Researcher: The target is an HNH domain-containing protein: MDRAARLTLAVERQDGCCLWCGRRFGPLIPPTTEHLVPRVKGGPSIAANEAAACRRCNADRGHRGPVEWLAECRNRHGWAPQASLLATLLNALDLELDSMGGHRRARRYLAGQLRRCRSSC

The starting minibinder is: KKELEKAIKAHVEDHNILVKTYEAIYREIKKLEREAKKAGDEAGAKAFDKLNRQLTKIYDAIQDAFVARYEELIAELKAA

Folding the sequences together gives this model.
């Protein structure tokens, strides 16, 4: 499955809305691939690590951890980030990385995010 | 119908200018924030971060208006 197909599935899983700001995707607000564990932190380009975000949220988040960014999104007026879905995705990614083996940097990073998520998602 | 398609195209082009302008300003403020952090100026870095959050709020409001107008134009085209 190529990246475009993975993004389409991510968009569908999110009911057509940005994971973070909740805006509906469309011609003016197209989706972009959103890595849960950033690539610079060793995050793999696999469906389990890929959600959909608008360009603004993807750029504004940068390389921040998803749980830290979730907290910031919640503090923004009118935003309703999909926190339950994020928790589900992070747990699913943890299982997949464990099954794959390796990915030590990504797995360490994700473990920290999961601890934060248990107290704040 | 043809006039509406031209209006929609112009609207998308105007929106793209908004997006590029926002991204350019955002990038520059982010650069200033990084420079402040590197210099140990925590107050300056916080100020630039706050400025970018305020810029994004303004951008969101303007973009929402563009999306609403786009949807009006599309509905009008479908009815024509």
């Amino acid at each position: 499955m190529d990246r475009a197909a993975r993004l389409t599935l991510a968009v569908e899983r999110q009911d057509g809305c940005c994971l973070w700001c909740g805006r509906r995707f469309g011609p003016l607000i197209p989706p972009t691939t959103e890595h849960l564990v950033p690539r610079v932190k060793g995050g793999p380009s696999i469906a389990a690590n890929e959600a959909a975000a608008c360009r603004r949220c993807n750029a504004d988040r940068g390389h921040r951890g998803p749980v830290e960014w979730l907290a910031e999104c919640r503090n923004r007026h009118g935003w309703a980030p999909q926190a339950s879905l994020l928790a589900t995705l992070l747990n699913a990614l943890d299982l997949e990385l464990d099954s794959m083996g390796g990915h030590r940097r990504a797995r360490r990073y994700l473990a920290g995010q999961l601890r934060r998520c248990r107290s704040s998602c | 119908k043809k006039e509406l398609e031209k209006a929609i195209k112009a609207h998308v082009e105007d929106h793209n200018i908004l997006v590029k302008t926002y991204e350019a300003i955002y990038r520059e403020i982010k650069k200033l924030e990084r420079e402040a952090k590197k210099a140990g100026d925590e107050a300056g870095a916080k100020a630039f971060d706050k400025l970018n959050r305020q810029l994004t709020k303004i951008y969101d409001a303007i973009q929402d208006a563009f999306v609403a107008r786009y949807e009006e134009l599309i509905a009008e085209l479908k009815a024509a």

Modeller: All structures and binding outcomes here are predictions from modelled complexes, not measurements.

Researcher: Binder F66, in helix 2, only grazes target L28. Does the F66L variant bind less well than the starting sequence?

Modeller: No, it is predicted to bind about as well, so the parent sequence stays. Leucine also grazes L28, suggesting that the ring adds little, although binder D60 and D64 lose some contact with target R23.

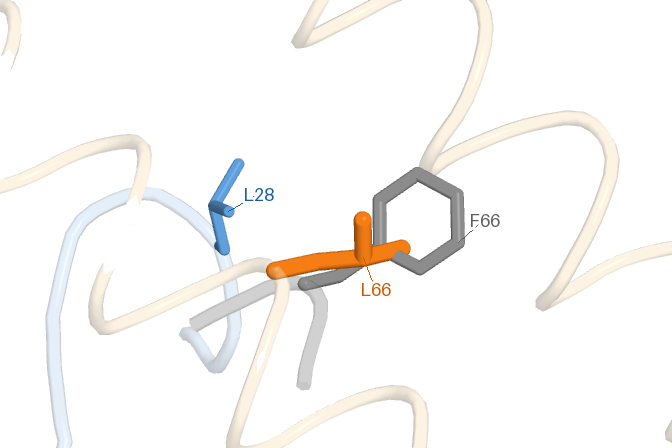
F66L beside target L28, with the old side chain gray, the new one orange and the target blue. In every panel, a dashed line is a polar contact in that particular model; the text goes by what most predictions agree on, which may be fewer bonds.

Researcher: Binder T56, in helix 2, rests against target R56. Suppose T56I were present. Would this be a poorer binder?

Modeller: No, a far better one by prediction, and this candidate becomes the parent sequence. Isoleucine still meets R56, and probably suits the hydrocarbon stretch of that arginine better than polar threonine does. Elsewhere, binder D49 gains a salt bridge to target R76, binder R53 leans on that same residue, and binder Q63 settles against target R23.

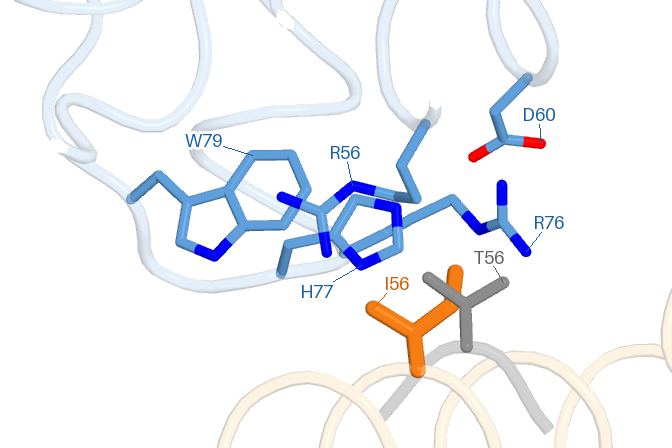
T56I among target R56, D60, R76, H77 and W79.

Researcher: Binder R53, in helix 2, touches target R76, bringing two positive charges together. Is it true that R53H would leave binding unaffected?

Modeller: Yes, predicted binding is essentially unaffected, and the edit is not kept. Histidine hydrogen-bonds to target R76 and lies against both it and H77. Binder I56 shifts from target R56 to H77, which may offset any relief from repulsion.

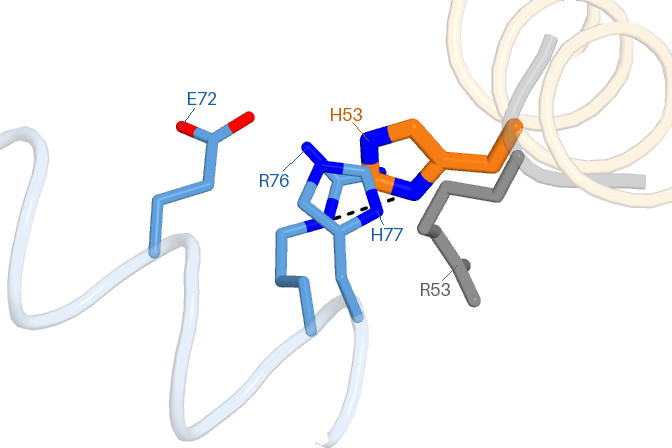
R53H with target E72, R76 and H77.

Researcher: Binder H15, in helix 1, sits against target L28. Weaker or stronger: the binder with H15D?

Modeller: Much weaker in the prediction, so H15 stays. Aspartate still touches L28, but hydrogen bonds from binder Y26 to target D60 and from binder Q63 to target R23 disappear. A short, charged side chain is probably a poor substitute for a ring beside leucine.

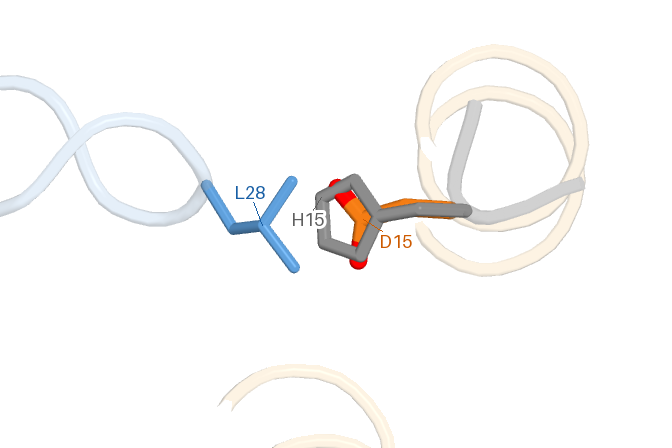
H15D beside target L28.

Researcher: Binder V67, in helix 2, nestles against target L28 and I29. Does the V67Y variant bind less well than the parent sequence?

Modeller: Yes, it is predicted to bind far less well, and valine stays. The candidate has no reliable placement on the target, so its contacts are unknown. Tyrosine may simply be too bulky for this hydrophobic spot.

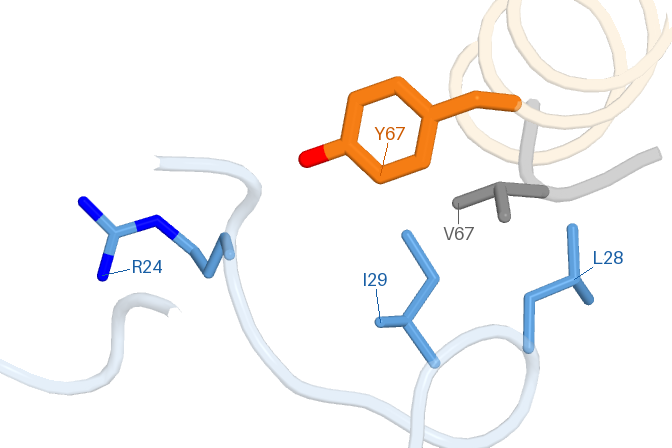
V67Y with target R24, L28 and I29.

Researcher: Binder Y70, further along helix 2, covers target P27 and L28. Suppose Y70K were present. Would binding be poorer?

Modeller: Yes, modelled binding is far poorer, and the edit is dropped. Lysine finds no lasting partner, and the binder sits differently on the target. A flexible, charged chain likely cannot replace the flat surface that tyrosine offers these nonpolar loop residues.

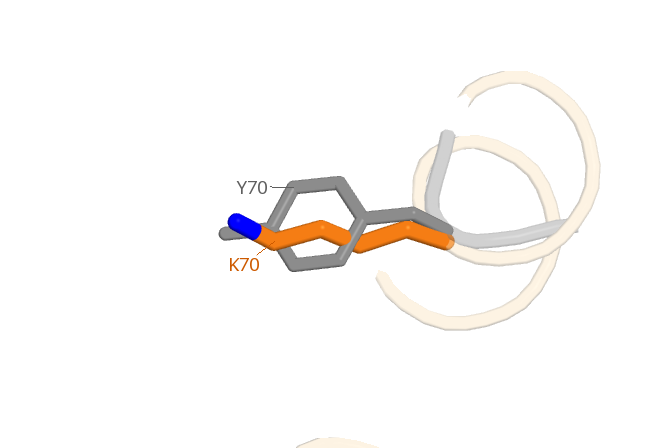
Y70K, with the old binder laid onto the new pose and no target residue near enough to draw.

Researcher: Binder E42, in helix 2, has no consistent contact with the target. Is it true that E42K would leave binding unaffected?

Modeller: Yes, the predicted binding is about the same, and the parent sequence is unchanged. Lysine does not engage the target either, which probably explains why reversing the charge matters so little.

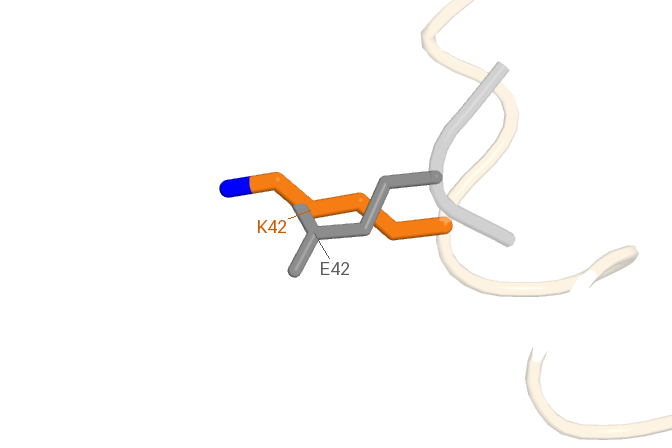
E42K, with no target residue close enough to show.

Researcher: Binder K50, also in helix 2, likewise lacks a steady partner. Weaker or stronger with K50E?

Modeller: Stronger, as computed, so K50E joins T56I in the parent sequence. Glutamate makes no stable contact itself, but neighbouring binder D49 gains a backbone hydrogen bond with target R76. Trading a positive charge for a negative one may suit this arginine-rich surface even from a distance.

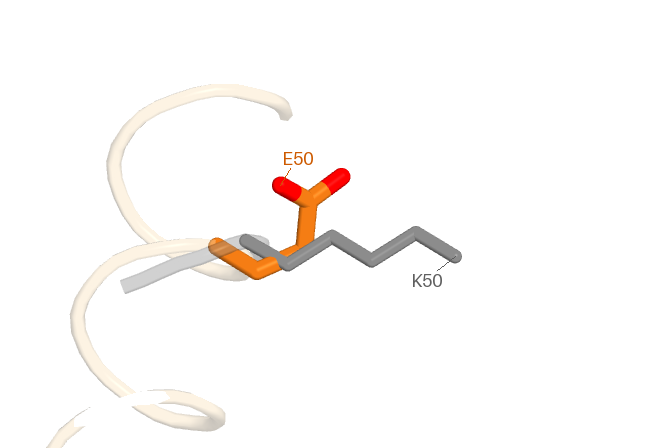
K50E, with no target residue within drawing range.

Researcher: In helix 2, binder D60 forms salt bridges with target R23 and R56, and binder D64 forms one with R23. Does the candidate with D60E and D64Y bind less well?

Modeller: Yes, far less well by prediction, and neither edit is kept. No dependable bound arrangement emerges. Lengthening one acid and replacing the other with a bulky ring may disrupt the pairing with the arginines, but the two effects cannot be separated.

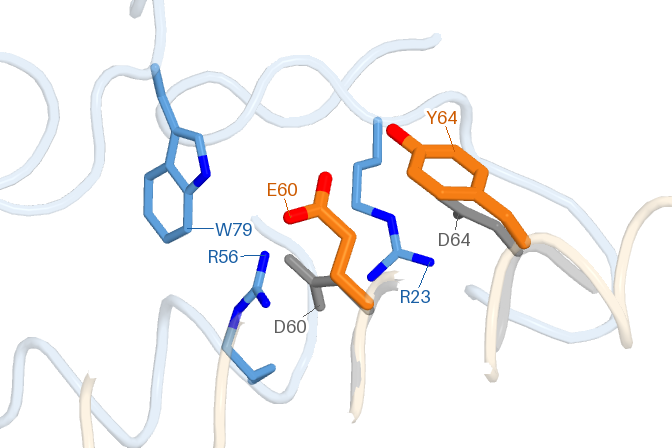
D60E and D64Y laid onto the earlier design's pose, with target R23, R56 and W79.

Researcher: Back at binder Y70, which lies across target P27 and L28, suppose Y70I were present. Would this be a poorer binder?

Modeller: Yes, a much poorer one is predicted, so tyrosine stays. Isoleucine touches L28 but misses P27, and binder Q63 loses its hold on target R23. Together with the lysine result, this suggests that the position needs the ring's reach and breadth, beyond mere hydrophobicity.

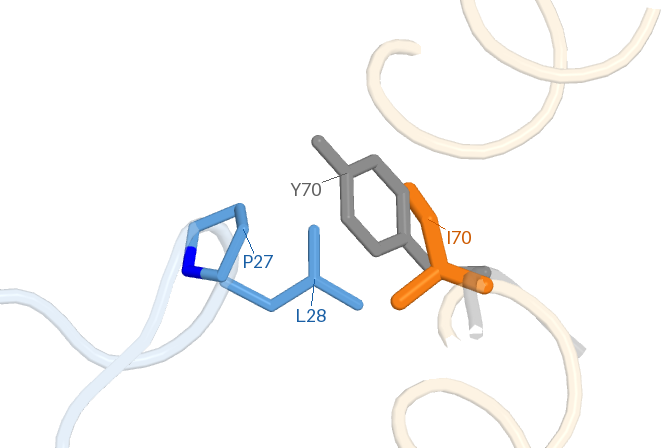
Y70I beside target P27 and L28.

Researcher: Binder E42 has no regular partner, while binder R53 leans on target R76. Is it true that E42K and R53F together would leave binding unaffected?

Modeller: No, predicted binding rises, and both enter the parent sequence. Binder K42 stays unengaged, while F53 lies against target R76 and H77. Binder E50 gains a salt bridge to R76 as binder D49 loses its backbone hydrogen bond there, and binder I56 reaches target D60. R53F is the likelier cause, since E42K alone changes little, though it is never tested by itself. Phenylalanine removes a repelling charge and may offer a better nonpolar face than histidine.

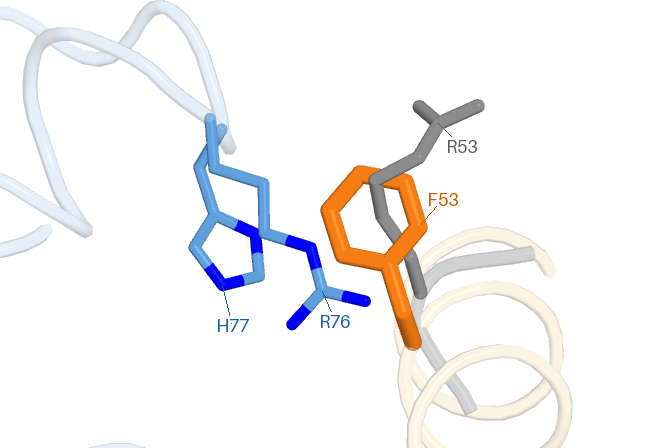
R53F with target R76 and H77.

Researcher: Binder Q63, in helix 2, hydrogen-bonds to target R23 and touches target I29. Weaker or stronger: the binder with Q63Y?

Modeller: Far weaker in the model, so glutamine stays. Tyrosine touches both residues but lacks the hydrogen bond. Binder V67 also comes away from target L28 and I29, and binder I56 from target R56. The larger ring may wedge helix 2 outward, at a cost that new helix 1 contacts do not repay.

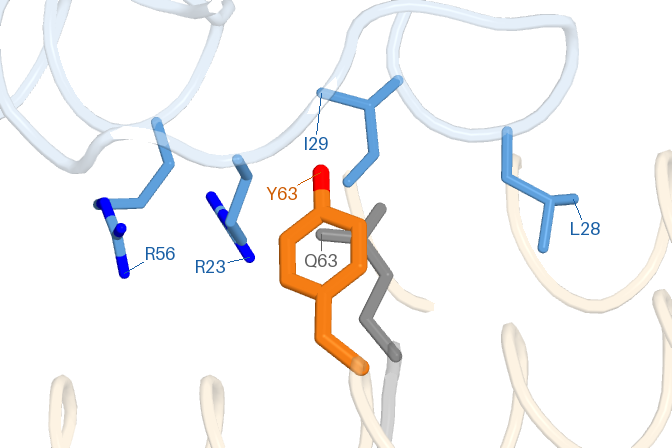
Q63Y among target R23, L28, I29 and R56.

Researcher: Binder V19, in helix 1, just brushes target R55. Does the V19E variant bind less well than the parent sequence?

Modeller: Yes, it is expected to bind far less well and is set aside. Glutamate does form a salt bridge with R55, but binder Y26 loses its hydrogen bond to target D60, and binder I56 parts from target R56 and D60. Accommodating the new charge pair may pull the binder away from more valuable contacts.

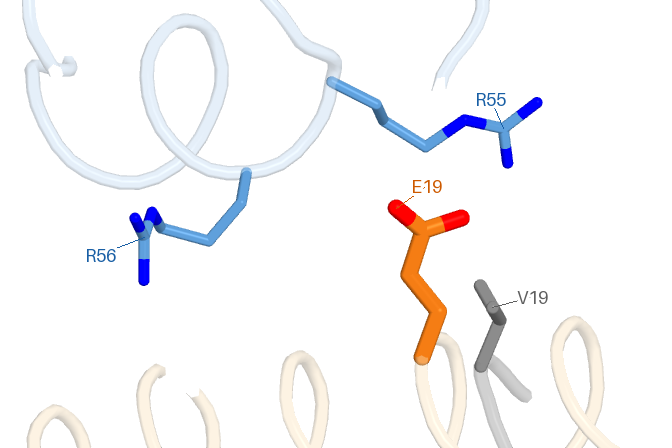
V19E beside target R55 and R56.

Researcher: Binder D64 pairs its charge with target R23. Suppose D64G were present. Would binding be poorer?

Modeller: No, it is predicted to be about as good as before, and the parent sequence keeps D64. Glycine gives up the salt bridge, while binder V12 picks up contact with target L28. The bridge seems dispensable, perhaps because binder D60 and Q63 still hold target R23. Its loss alone therefore probably does not explain the result for D60E with D64Y.

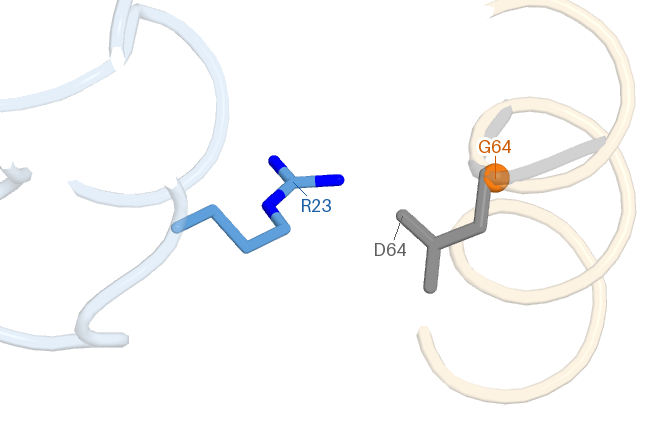
D64G beside target R23.

Researcher: Binder V19 skims target R55, and binder Q63 meets target R23 and I29. Is it true that V19E with Q63D would leave binding unaffected?

Modeller: No, computed binding drops sharply, and neither edit is kept. Both new acids form salt bridges with target R23, but position 63 leaves target I29, and binder Y26 and I56 lose the same contacts as with V19E alone. That edit could account for the drop, so the effect of Q63D is unclear.

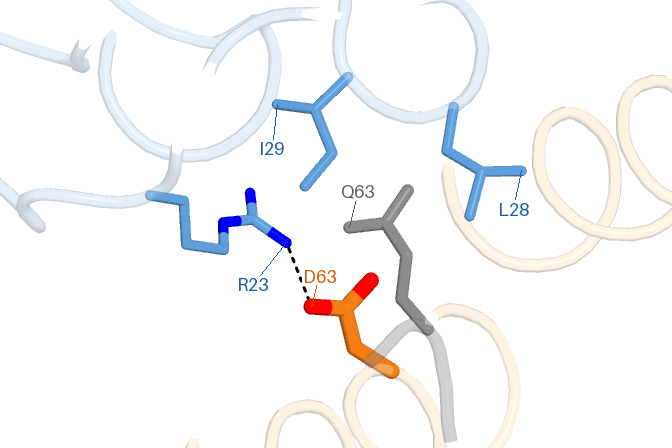
Q63D with target R23, L28 and I29.

Researcher: Binder H15 rests on target L28. Weaker or stronger with H15M?

Modeller: Weaker, by prediction, so histidine stays. Methionine keeps the contact with L28, joined by binder H11 and V12. However, binder Y26 loses its hydrogen bond to target D60, and binder I56 leaves target R56 and D60. As with aspartate, touching the leucine is not enough, and histidine's shape may help seat the whole binder.

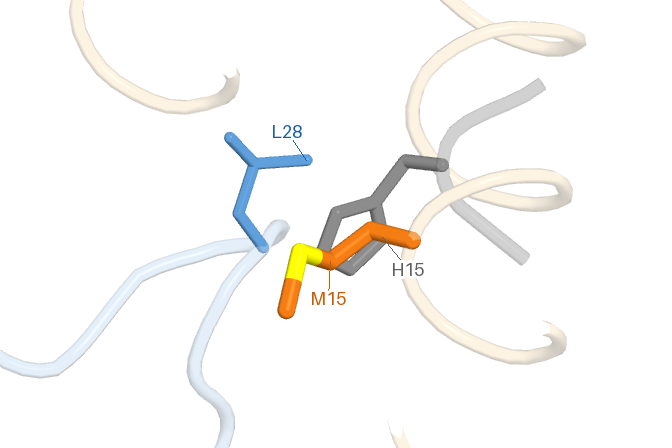
H15M beside target L28.

Researcher: Which candidate ranks best overall?

Modeller: The one carrying E42K, K50E, R53F and T56I, which has a confidently modelled interface and is predicted to bind far better than the start. Its sequence is: KKELEKAIKAHVEDHNILVKTYEAIYREIKKLEREAKKAGDKAGAKAFDELNFQLIKIYDAIQDAFVARYEELIAELKAA

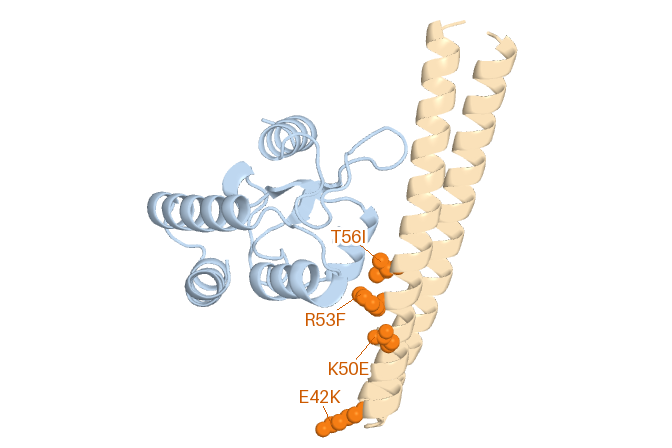
The whole final complex, with the target pale blue, the binder pale orange and the side chains that differ from the start as orange spheres.

Researcher: What does this target want from a binder?

Modeller: The predictions favor nonpolar packing against its arginines, with acids nearby. On the binder, that means isoleucine at 56 against target R56 and D60, phenylalanine at 53 against target R76 and H77, and acids at 49 and 50 to pair with R76. Binder D60 bridges target R23 and R56, and glutamine at 63 supplies a hydrogen bond to R23.

For the target's loop of P27, L28 and I29, they favor histidine at binder position 15, a compact valine at 67 and a broad tyrosine at 70. Binder Y22, E23 and Y26 meet target R56, R55 and D60 respectively, though no edit tests them. Binder positions 42, 64 and 66 tolerate some change.

The predictions count against tyrosine's bulk at binder positions 63 and 67, acids at 15 and 19, losing the ring at 15 or 70, and combining D60E with D64Y. Even on this positive surface, an extra salt bridge appears to be a poor trade when it displaces the packing around it.